Student: Which surface of the target does this binder cover?

Tutor: The target is peptide methionine sulfoxide reductase, MsrA, from Bacteroidota. The three-helix, 75-residue minibinder covers a cluster of aromatic side chains, a lysine-bearing helix and a hydrophobic patch of proline, tyrosine and valine. All structures and binding effects here are computed rather than measured, and could be mistaken.

Student: The target sequence is: MKRLFLFVLLSTLVFSCANSQQSRGKAAAGKSSALSYPEGVAPVSEIDAPLAGLSKAVFAGGCFWCVEGVFERVEGVEEAISGYAGGTSPSPTYKKVASGVTDYAEAVIVYYDADRVSYDALLTAFFSGHDPTQLNRQGPDVGKQYRSGIYYQNEAEKEAAEAFIKKLDESGRFGKPVVTEVKPLGTFYAAEGYHQDYIVHNPNQPYVVGVSMPKIEKFMKAHPELLKDKYRKP

The starting binder is: EEYTPEEKRALLAAFVRNASNRTAYVTQMLAKSGHLELLASMLEKHAEFAEDLEAGPGKDDFDLAAHQRRFDQII

Predicted starting complex, target first:
């Protein structure tokens, strides 16, 4: 620990550093008033009763703050919940998942009005927000917890995901094969409460500014037709 | 569940490796985009975090989740 932190600290201290100003940590009210997130991890079925009647879709594309931020901006999406999917052990926690000792991925479950946004539109948003050619990683985040994945609930979703991936590969859009796994959805575990709406509550956090927002802005520029009105530029 | 001392060391090593990779990447991105005040604040908090870990009070009071949460607030 000490030597690795000292090494990282020394390498970052080579960069010129000005006098720091305390970042604003002002929380914005972006959390759905219909949900109460427990502090700890729970199966999403224990908290999602207010969302009954909406369609659901589950995606993994690296850090779930980034993926949540993309889907929050999509018209017809009512809620995006950060969590863990694609694994088999009971009771995943951020501690276990972030260390890579489980088979879970960081993931987002998207609650949407299927009359206002299609599953194909959600696939468009998903693939616009991350690099699906990186096996068991996403940018600086290395490990199977950061893998690309689609966790389907029925044959229609499976077929749509597979067809979308086939079109991406045939188009050559990414220059390398798509490695996104397409698997049945097991239990989705909602992550610890402080993860939910993280970007809204922490807009000046360095990872959010340097990593998350650029990915989200790239999606917004590529697909303005998918955005909620408040995120569209005239 | 409880972890053996070897498992705790492996979890801590994985945390440190991921934290190091993320810090280096975010540093580069903030420098390129000209967010220099935010970068300086991040590096100061990162130094404070590293110092606090070194000076930590208890050998048996290991809380990886607390360290991960604090790191997430910095980087």
């Amino acid at each position: 620990m000490k030597r690795l932190f000292l090494f990282v600290l020394l390498s970052t201290l080579v960069f010129s550093c000005a006098n720091s100003q305390q970042s604003r940590g002002k929380a914005a009210a972006g959390k759905s008033s219909a949900l109460s997130y427990p502090e700890g991890v729970a199966p999403v079925s224990e908290i999602d009763a207010p969302l009954a009647g909406l369609s659901k879709a589950v995606f993994a594309g690296g850090c779930f703050w980034c993926v949540e931020g993309v889907f929050e901006r999509v018209e017809g999406v009512e809620e995006a919940i950060s969590g863990y999917a694609g694994g088999t052990s009971p009771s995943p926690t951020y501690k276990k998942v972030a260390s890579g000792v489980t088979d879970y991925a960081e993931a987002v479950i998207v609650y949407y009005d299927a009359d206002r946004v299609s599953y194909d539109a959600l696939l468009t948003a998903f693939f616009s927000g991350h690099d699906p050619t990186q096996l068991n990683r996403q940018g600086p985040d290395v490990g199977k917890q950061y893998r690309s994945g689609i966790y389907y609930q029925n044959e229609a979703e499976k077929e749509a995901a597979e067809a979308f991936i086939k079109k991406l590969d045939e188009s050559g859009r990414f220059g390398k094969p798509v490695v996104t796994e397409v698997k049945p959805l097991g239990t989705f575990y909602a992550a610890e409460g402080y993860h939910q709406d993280y970007i809204v509550h922490n807009p000046n956090q360095p990872y959010v500014v340097g990593v998350s927002m650029p990915k989200i802005e790239k999606f917004m520029k590529a697909h303005p037709e998918l955005l909620k009105d408040k995120y569209r530029k005239p | 569940e409880e972890y053996t001392p070897e498992e705790k060391r492996a979890l801590l090593a994985a945390f440190v490796r991921n934290a190091s990779n993320r810090t280096a990447y975010v540093t580069q991105m903030l420098a390129k985009s000209g967010h220099l005040e935010l970068l300086a604040s991040m590096l100061e908090k990162h130094a404070e975090f590293a110092e606090d870990l070194e000076a930590g009070p208890g050998k048996d009071d290991f809380d990886l989740a607390a360290h991960q949460r604090r790191f997430d607030q910095i980087i």

The binder's terminal Ile75 hydrogen-bonds through its backbone to target Gln205. In the model, does Ile75→Val tighten or loosen the complex?

Tutor: It tightens the modelled complex greatly, and this variant becomes the working design. Val75 keeps the bond to Gln205 and adds a backbone-to-backbone hydrogen bond with target Tyr207. The smaller side chain may let the chain end settle closer as the binder shifts.

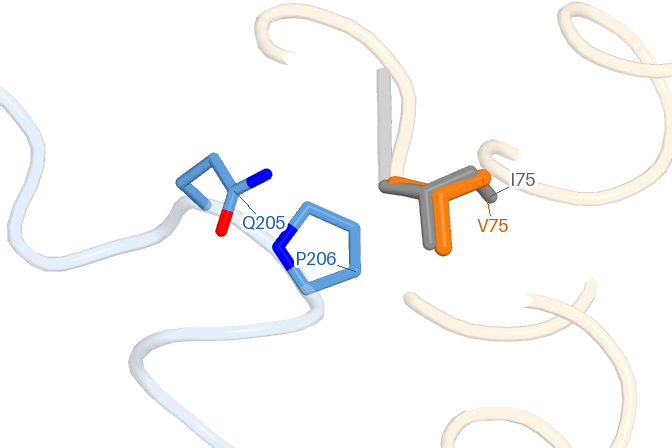
Ile75→Val near target Gln205 and Pro206, with the old side chain gray, the new one orange and target residues blue. In every panel, a dashed line is a polar contact in that particular model; the text goes by what most predictions agree on, which may be fewer bonds.

Student: So if I introduce Val75→Tyr, at the residue making those backbone bonds, does predicted binding go down?

Tutor: Yes, it drops in the model, so valine stays. Tyr75 retains the bond with target Tyr207 but loses the one to Gln205. A bulky ring probably makes it harder to position the backbone for both.

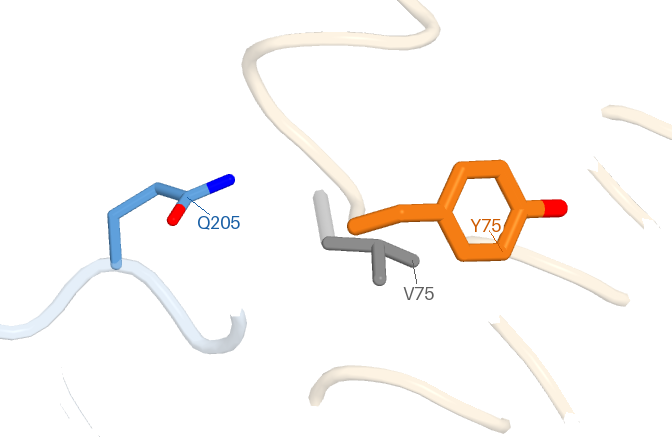
Val75→Tyr beside target Gln205, with the old binder overlaid on the new pose.

Student: Binder Ile74 only grazes target Gln205 and Pro206. With Ile74→His, does the binder become less sticky?

Tutor: Yes, it is predicted to be far less sticky, and isoleucine is kept. The binder shifts, and His74 just brushes target Gln21. Such light contacts explain little, though isoleucine may help hold the end of the third helix in place.

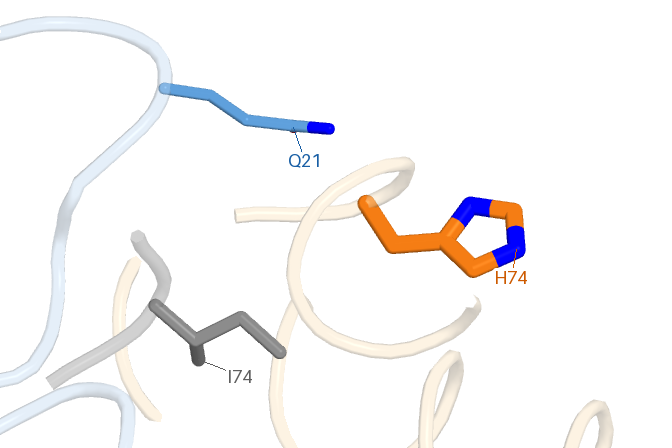
Ile74→His with target Gln21, the old binder superimposed on the new pose.

Student: Leu11, in the binder's first helix, rests against target Ser99 and Val101. Suppose Leu11→Trp were introduced. What would happen to binding?

Tutor: The prediction shows little change, and the working design keeps leucine. Trp11 touches Ser99 but leaves Val101, while binder Ala14 gains contact with Ser99. The loss and gain may roughly cancel.

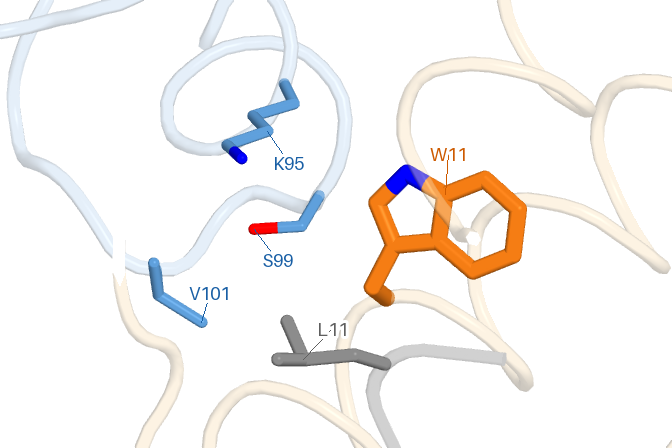
Leu11→Trp among target Lys95, Ser99 and Val101.

Student: Gln68, in the binder's third helix, lies against target Tyr94 and Ala98. Tell me whether Gln68→Met leaves binding better or worse.

Tutor: Better, by the prediction, and it joins the working design. Met68 packs against target Tyr94 and Lys95, where a flexible nonpolar chain plausibly suits the aromatic ring and the lysine's hydrocarbon stem. As the binder shifts, its Asn18 gains a hydrogen bond to the backbone of target Ala98, its Arg69 a salt bridge with target Glu39, and its Asp72 a hydrogen bond to target Tyr194.

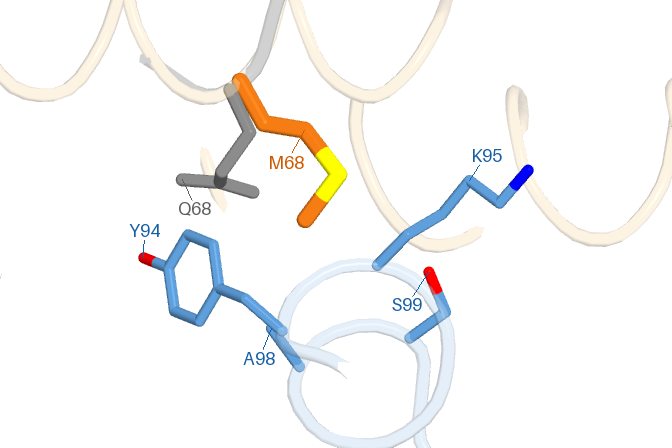
Gln68→Met with target Tyr94, Lys95, Ala98 and Ser99, the old binder overlaid on the new pose.

Student: Binder Leu11 now sits against target Val101. Does Leu11→Ile tighten or loosen the modelled complex?

Tutor: It loosens the modelled complex sharply, so leucine remains. Ile11 only skims target Ser99, binder Arg69 loses its salt bridge, and binder Asp72 stops packing against target Tyr194. Since the much larger tryptophan is tolerated, the trouble may be isoleucine's branch next to the backbone, which restricts how it fits on a helix.

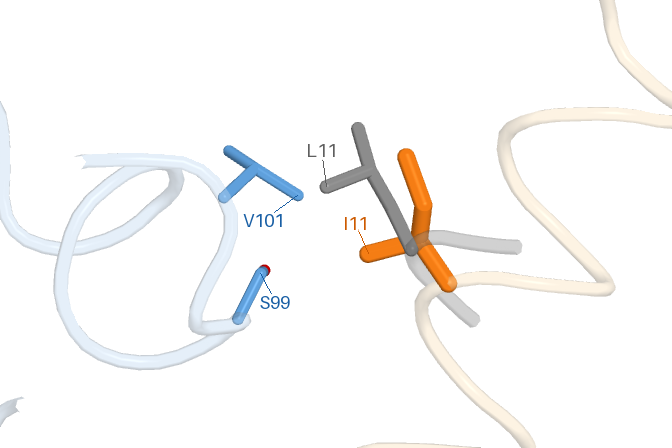
Leu11→Ile near target Ser99 and Val101.

Student: Asp72, in the binder's third helix, nestles against target Trp65, Tyr94 and Tyr194. It hydrogen-bonds to those tyrosines and, through its backbone, to target Tyr198 and Gln205. If I introduce Asp72→Pro, does binding go down?

Tutor: Yes, predicted binding drops steeply, and the variant is set aside. The binder sits differently, with Pro72 making no lasting target contact. Proline lacks both a polar side chain and a backbone amide hydrogen, so it likely dismantles this network and distorts the helix.

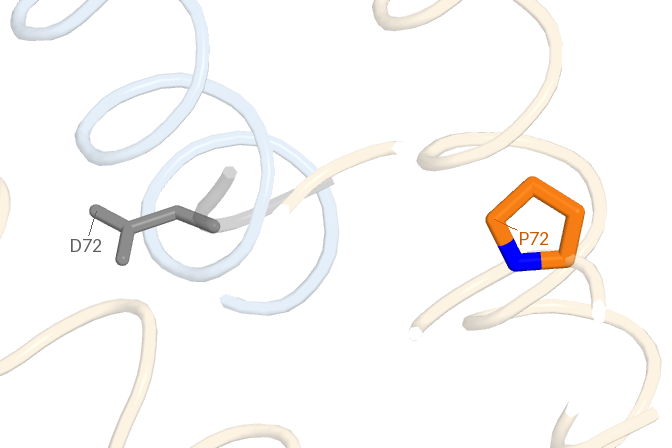
Asp72→Pro, with the old binder overlaid on the new pose and no target residue near enough to draw.

Student: Back at binder Ile74, with its light touch on target Gln205 and Pro206, does Ile74→Glu make the binder less sticky?

Tutor: Yes, much less sticky in the model, so isoleucine stays. Glu74 finds no stable partner on the target. Binder Tyr3 gains contact with target Lys96, but binder Arg69 loses its salt bridge. Together with histidine, this suggests that the position needs a hydrophobic side chain, perhaps for the binder's own packing.

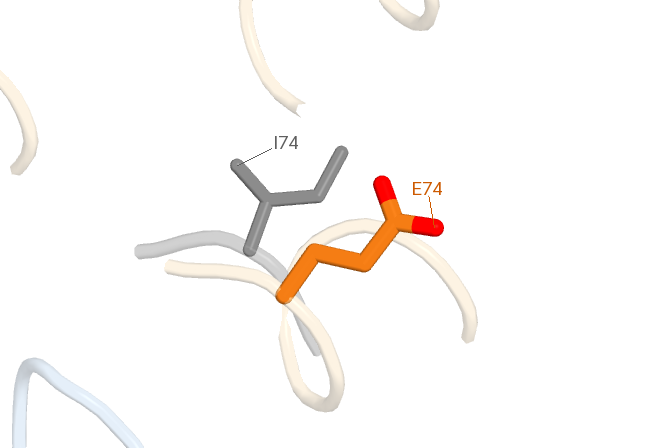
Ile74→Glu, with no target residue close enough to show.

Student: His35, in the loop after the binder's first helix, leans on target Val209. What would happen with His35→Leu?

Tutor: Binding is expected to weaken greatly, and histidine is retained. The model cannot place this variant reliably, so there are no new contacts to interpret. Leucine looks a natural partner for valine, but histidine's shape or polarity may support the loop.

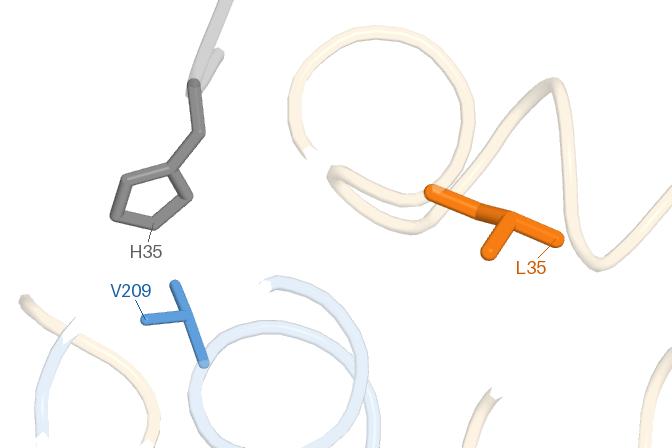
His35→Leu near target Val209, with the variant overlaid on the earlier design's pose.

Student: Tyr25, in the binder's first helix, packs against target Pro140 and Val211. Is binding better or worse with Tyr25→Ile?

Tutor: Far worse, as computed, so tyrosine stays. No dependable bound arrangement emerges. A short, branched side chain presumably cannot span those target residues as the ring does.

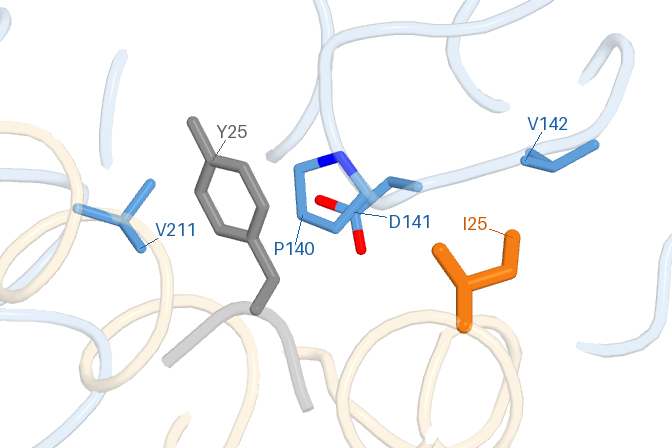
Tyr25→Ile placed on the earlier design's pose, with target Pro140, Asp141, Val142 and Val211.

Student: Binder Glu1 forms a salt bridge with target Lys96, and Leu38 in the binder's second helix touches target Pro206 and Val209. Do Glu1→Asp and Leu38→Gly together tighten or loosen the complex?

Tutor: They loosen the predicted complex, and neither is kept. Asp1 preserves the salt bridge, whereas Gly38 has no lasting hold on the target. Lost hydrophobic packing and a more flexible helix are plausible causes, but the paired replacements cannot be judged separately.

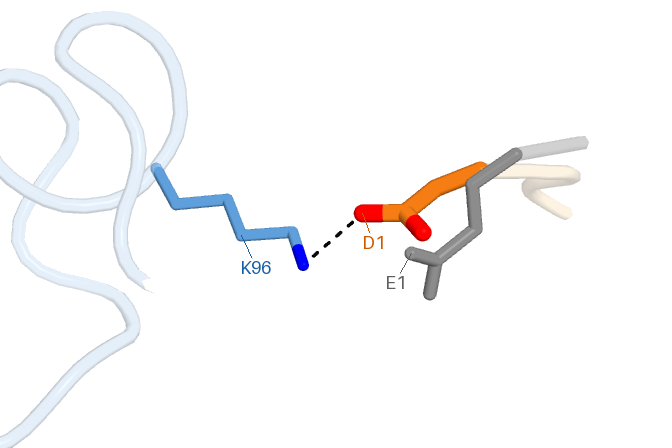
Glu1→Asp beside target Lys96.

Student: Binder Asn18 hydrogen-bonds to the backbone of target Ala98, and binder Ala65 just reaches target Lys95. If I introduce Asn18→Ile and Ala65→Ile, does binding go down?

Tutor: Yes, it falls a long way in the prediction, leaving the working design unchanged. The binder's placement becomes uncertain. Isoleucine cannot make asparagine's side-chain hydrogen bond and might crowd position 65, so either or both could be responsible.

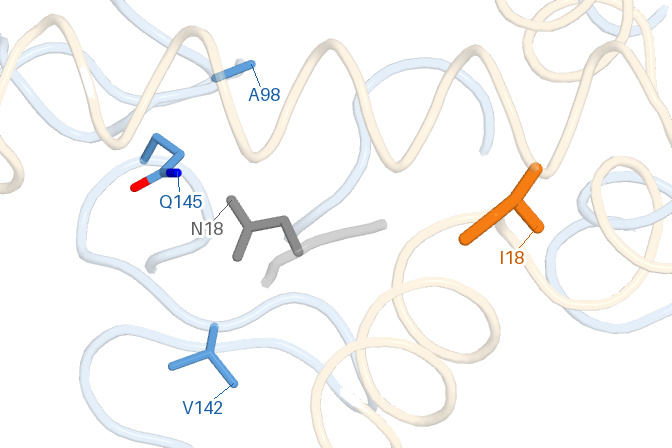
Asn18→Ile placed on the earlier design's pose, with target Ala98, Val142 and Gln145.

Student: Leu64, in the binder's third helix, rests on target Lys95. With Leu64→Phe, does the binder become less sticky?

Tutor: Yes, far less sticky by the prediction, so leucine remains. Phe64 still meets Lys95, but the binder shifts: its Arg69 loses target Glu39, and its Asp72 loses both packing and hydrogen bonding with target Tyr194. Accommodating the rigid ring may displace residues farther along the helix.

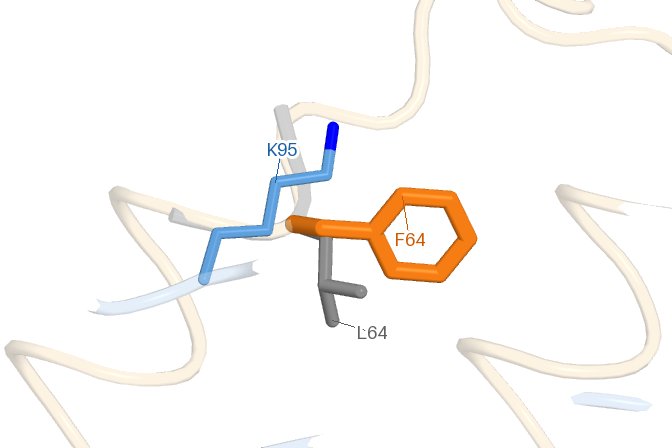
Leu64→Phe beside target Lys95, with the old binder superimposed on the new pose.

Student: Tyr3, in the binder's opening loop, lies against target Lys95, and binder Ala14 against target Ser99. Suppose Tyr3→Glu and Ala14→Gly were introduced together. What would happen?

Tutor: Binding is predicted to improve, and both enter the working design. Glu3 forms a salt bridge with Lys95, while Gly14 only brushes Ser99. Binder Leu11 gains packing against target Lys95 and Lys96, and its backbone hydrogen-bonds to Ser99. Charge pairing and room for a closer approach could each help, but neither replacement can take the credit alone.

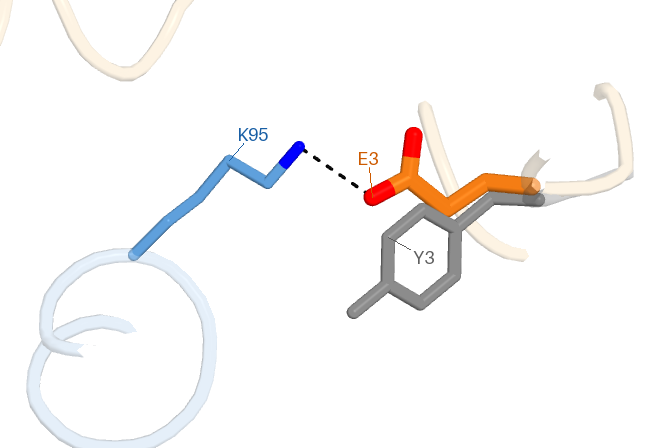
Tyr3→Glu beside target Lys95, with the old binder overlaid on the new pose.

Student: Binder Thr23 has no regular target contact, while binder Asp72 is hydrogen-bonded within the aromatic cluster. Do Thr23→Val and Asp72→Asn leave binding better or worse?

Tutor: Neither; predicted binding looks about equal, and the pair is not carried forward. Val23 also stays clear of the target. Asn72 keeps the hydrogen bonds and the packing against target Trp65 and Tyr94, though it no longer packs against Tyr194. This suggests that shape and hydrogen bonding matter more here than negative charge.

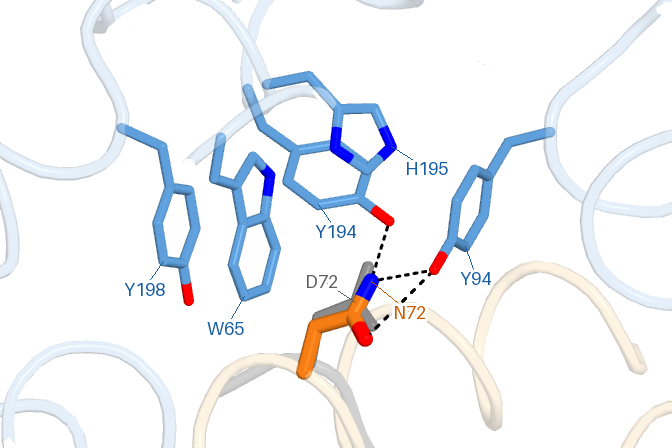
Asp72→Asn among target Trp65, Tyr94, Tyr194, His195 and Tyr198.

Student: Leu43, in the binder's second helix, makes no consistent contact with the target. Does Leu43→Glu tighten or loosen the complex?

Tutor: Neither; modelled binding is essentially unchanged, and leucine stays. Glu43 does not engage the target either, which probably explains why a charge is tolerated.

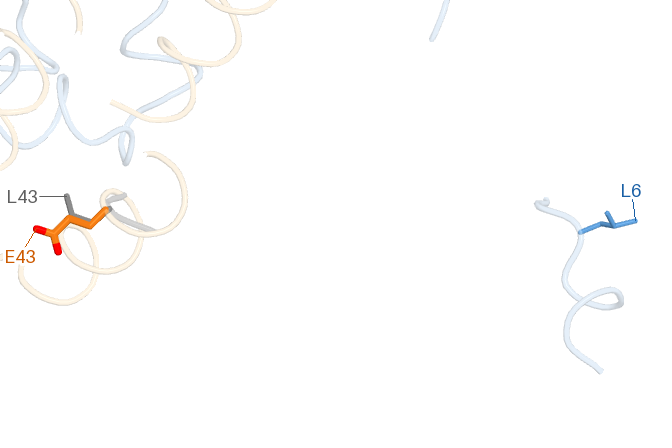
Leu43→Glu with target Leu6.

Student: Phe15, in the binder's first helix, lightly touches target Ser99. If I introduce Phe15→Asn, does binding go down?

Tutor: Yes, predicted binding drops, so phenylalanine is kept. Asn15 touches Ser99 just as lightly, leaving the result unexplained by target contacts. The ring may instead support the binder's fold.

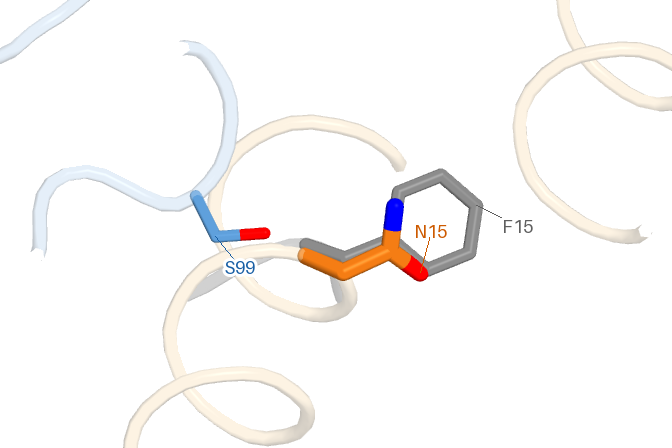
Phe15→Asn near target Ser99.

Student: Which design comes out best overall?

Tutor: The one carrying Tyr3→Glu, Ala14→Gly, Gln68→Met and Ile75→Val. It is predicted to bind far better than the starting binder, and its interface is modelled with confidence.

Its sequence is: EEETPEEKRALLAGFVRNASNRTAYVTQMLAKSGHLELLASMLEKHAEFAEDLEAGPGKDDFDLAAHMRRFDQIV

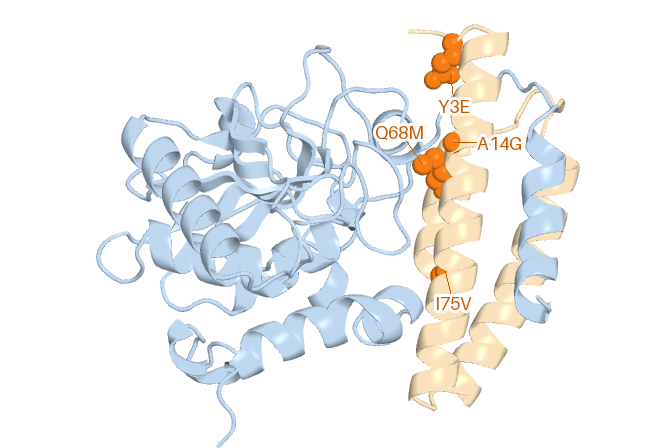
The whole final complex, with the target pale blue, the binder pale orange and side chains that differ from the start as orange spheres.

Student: What does this target want from a binder?

Tutor: At the target's aromatic cluster, the predictions favor a compact hydrogen-bonding residue at binder position 72, aspartate or apparently asparagine. They also favor a small valine at 75, whose backbone meets target Gln205 and Tyr207. Around target Tyr94 and Lys95, they prefer binder Met68, Leu64 and Leu11, along with acidic Glu3 paired with Gly14, while binder Asn18 bonds to the backbone of target Ala98.

Across the hydrophobic patch from target Pro206 to Val211, they favor keeping binder Tyr25, His35 and probably Leu38. Binder Val26, Met29, Leu30 and Met42 also cover it, and binder Arg22 pairs with target Asp141, though no variant tests those positions.

The predictions argue against proline at binder position 72, aromatic rings at 64 or 75, isoleucine at 11 or 25, and leucine at 35. They also disfavor polar replacements at 15 and 74, even though those side chains hardly meet the target.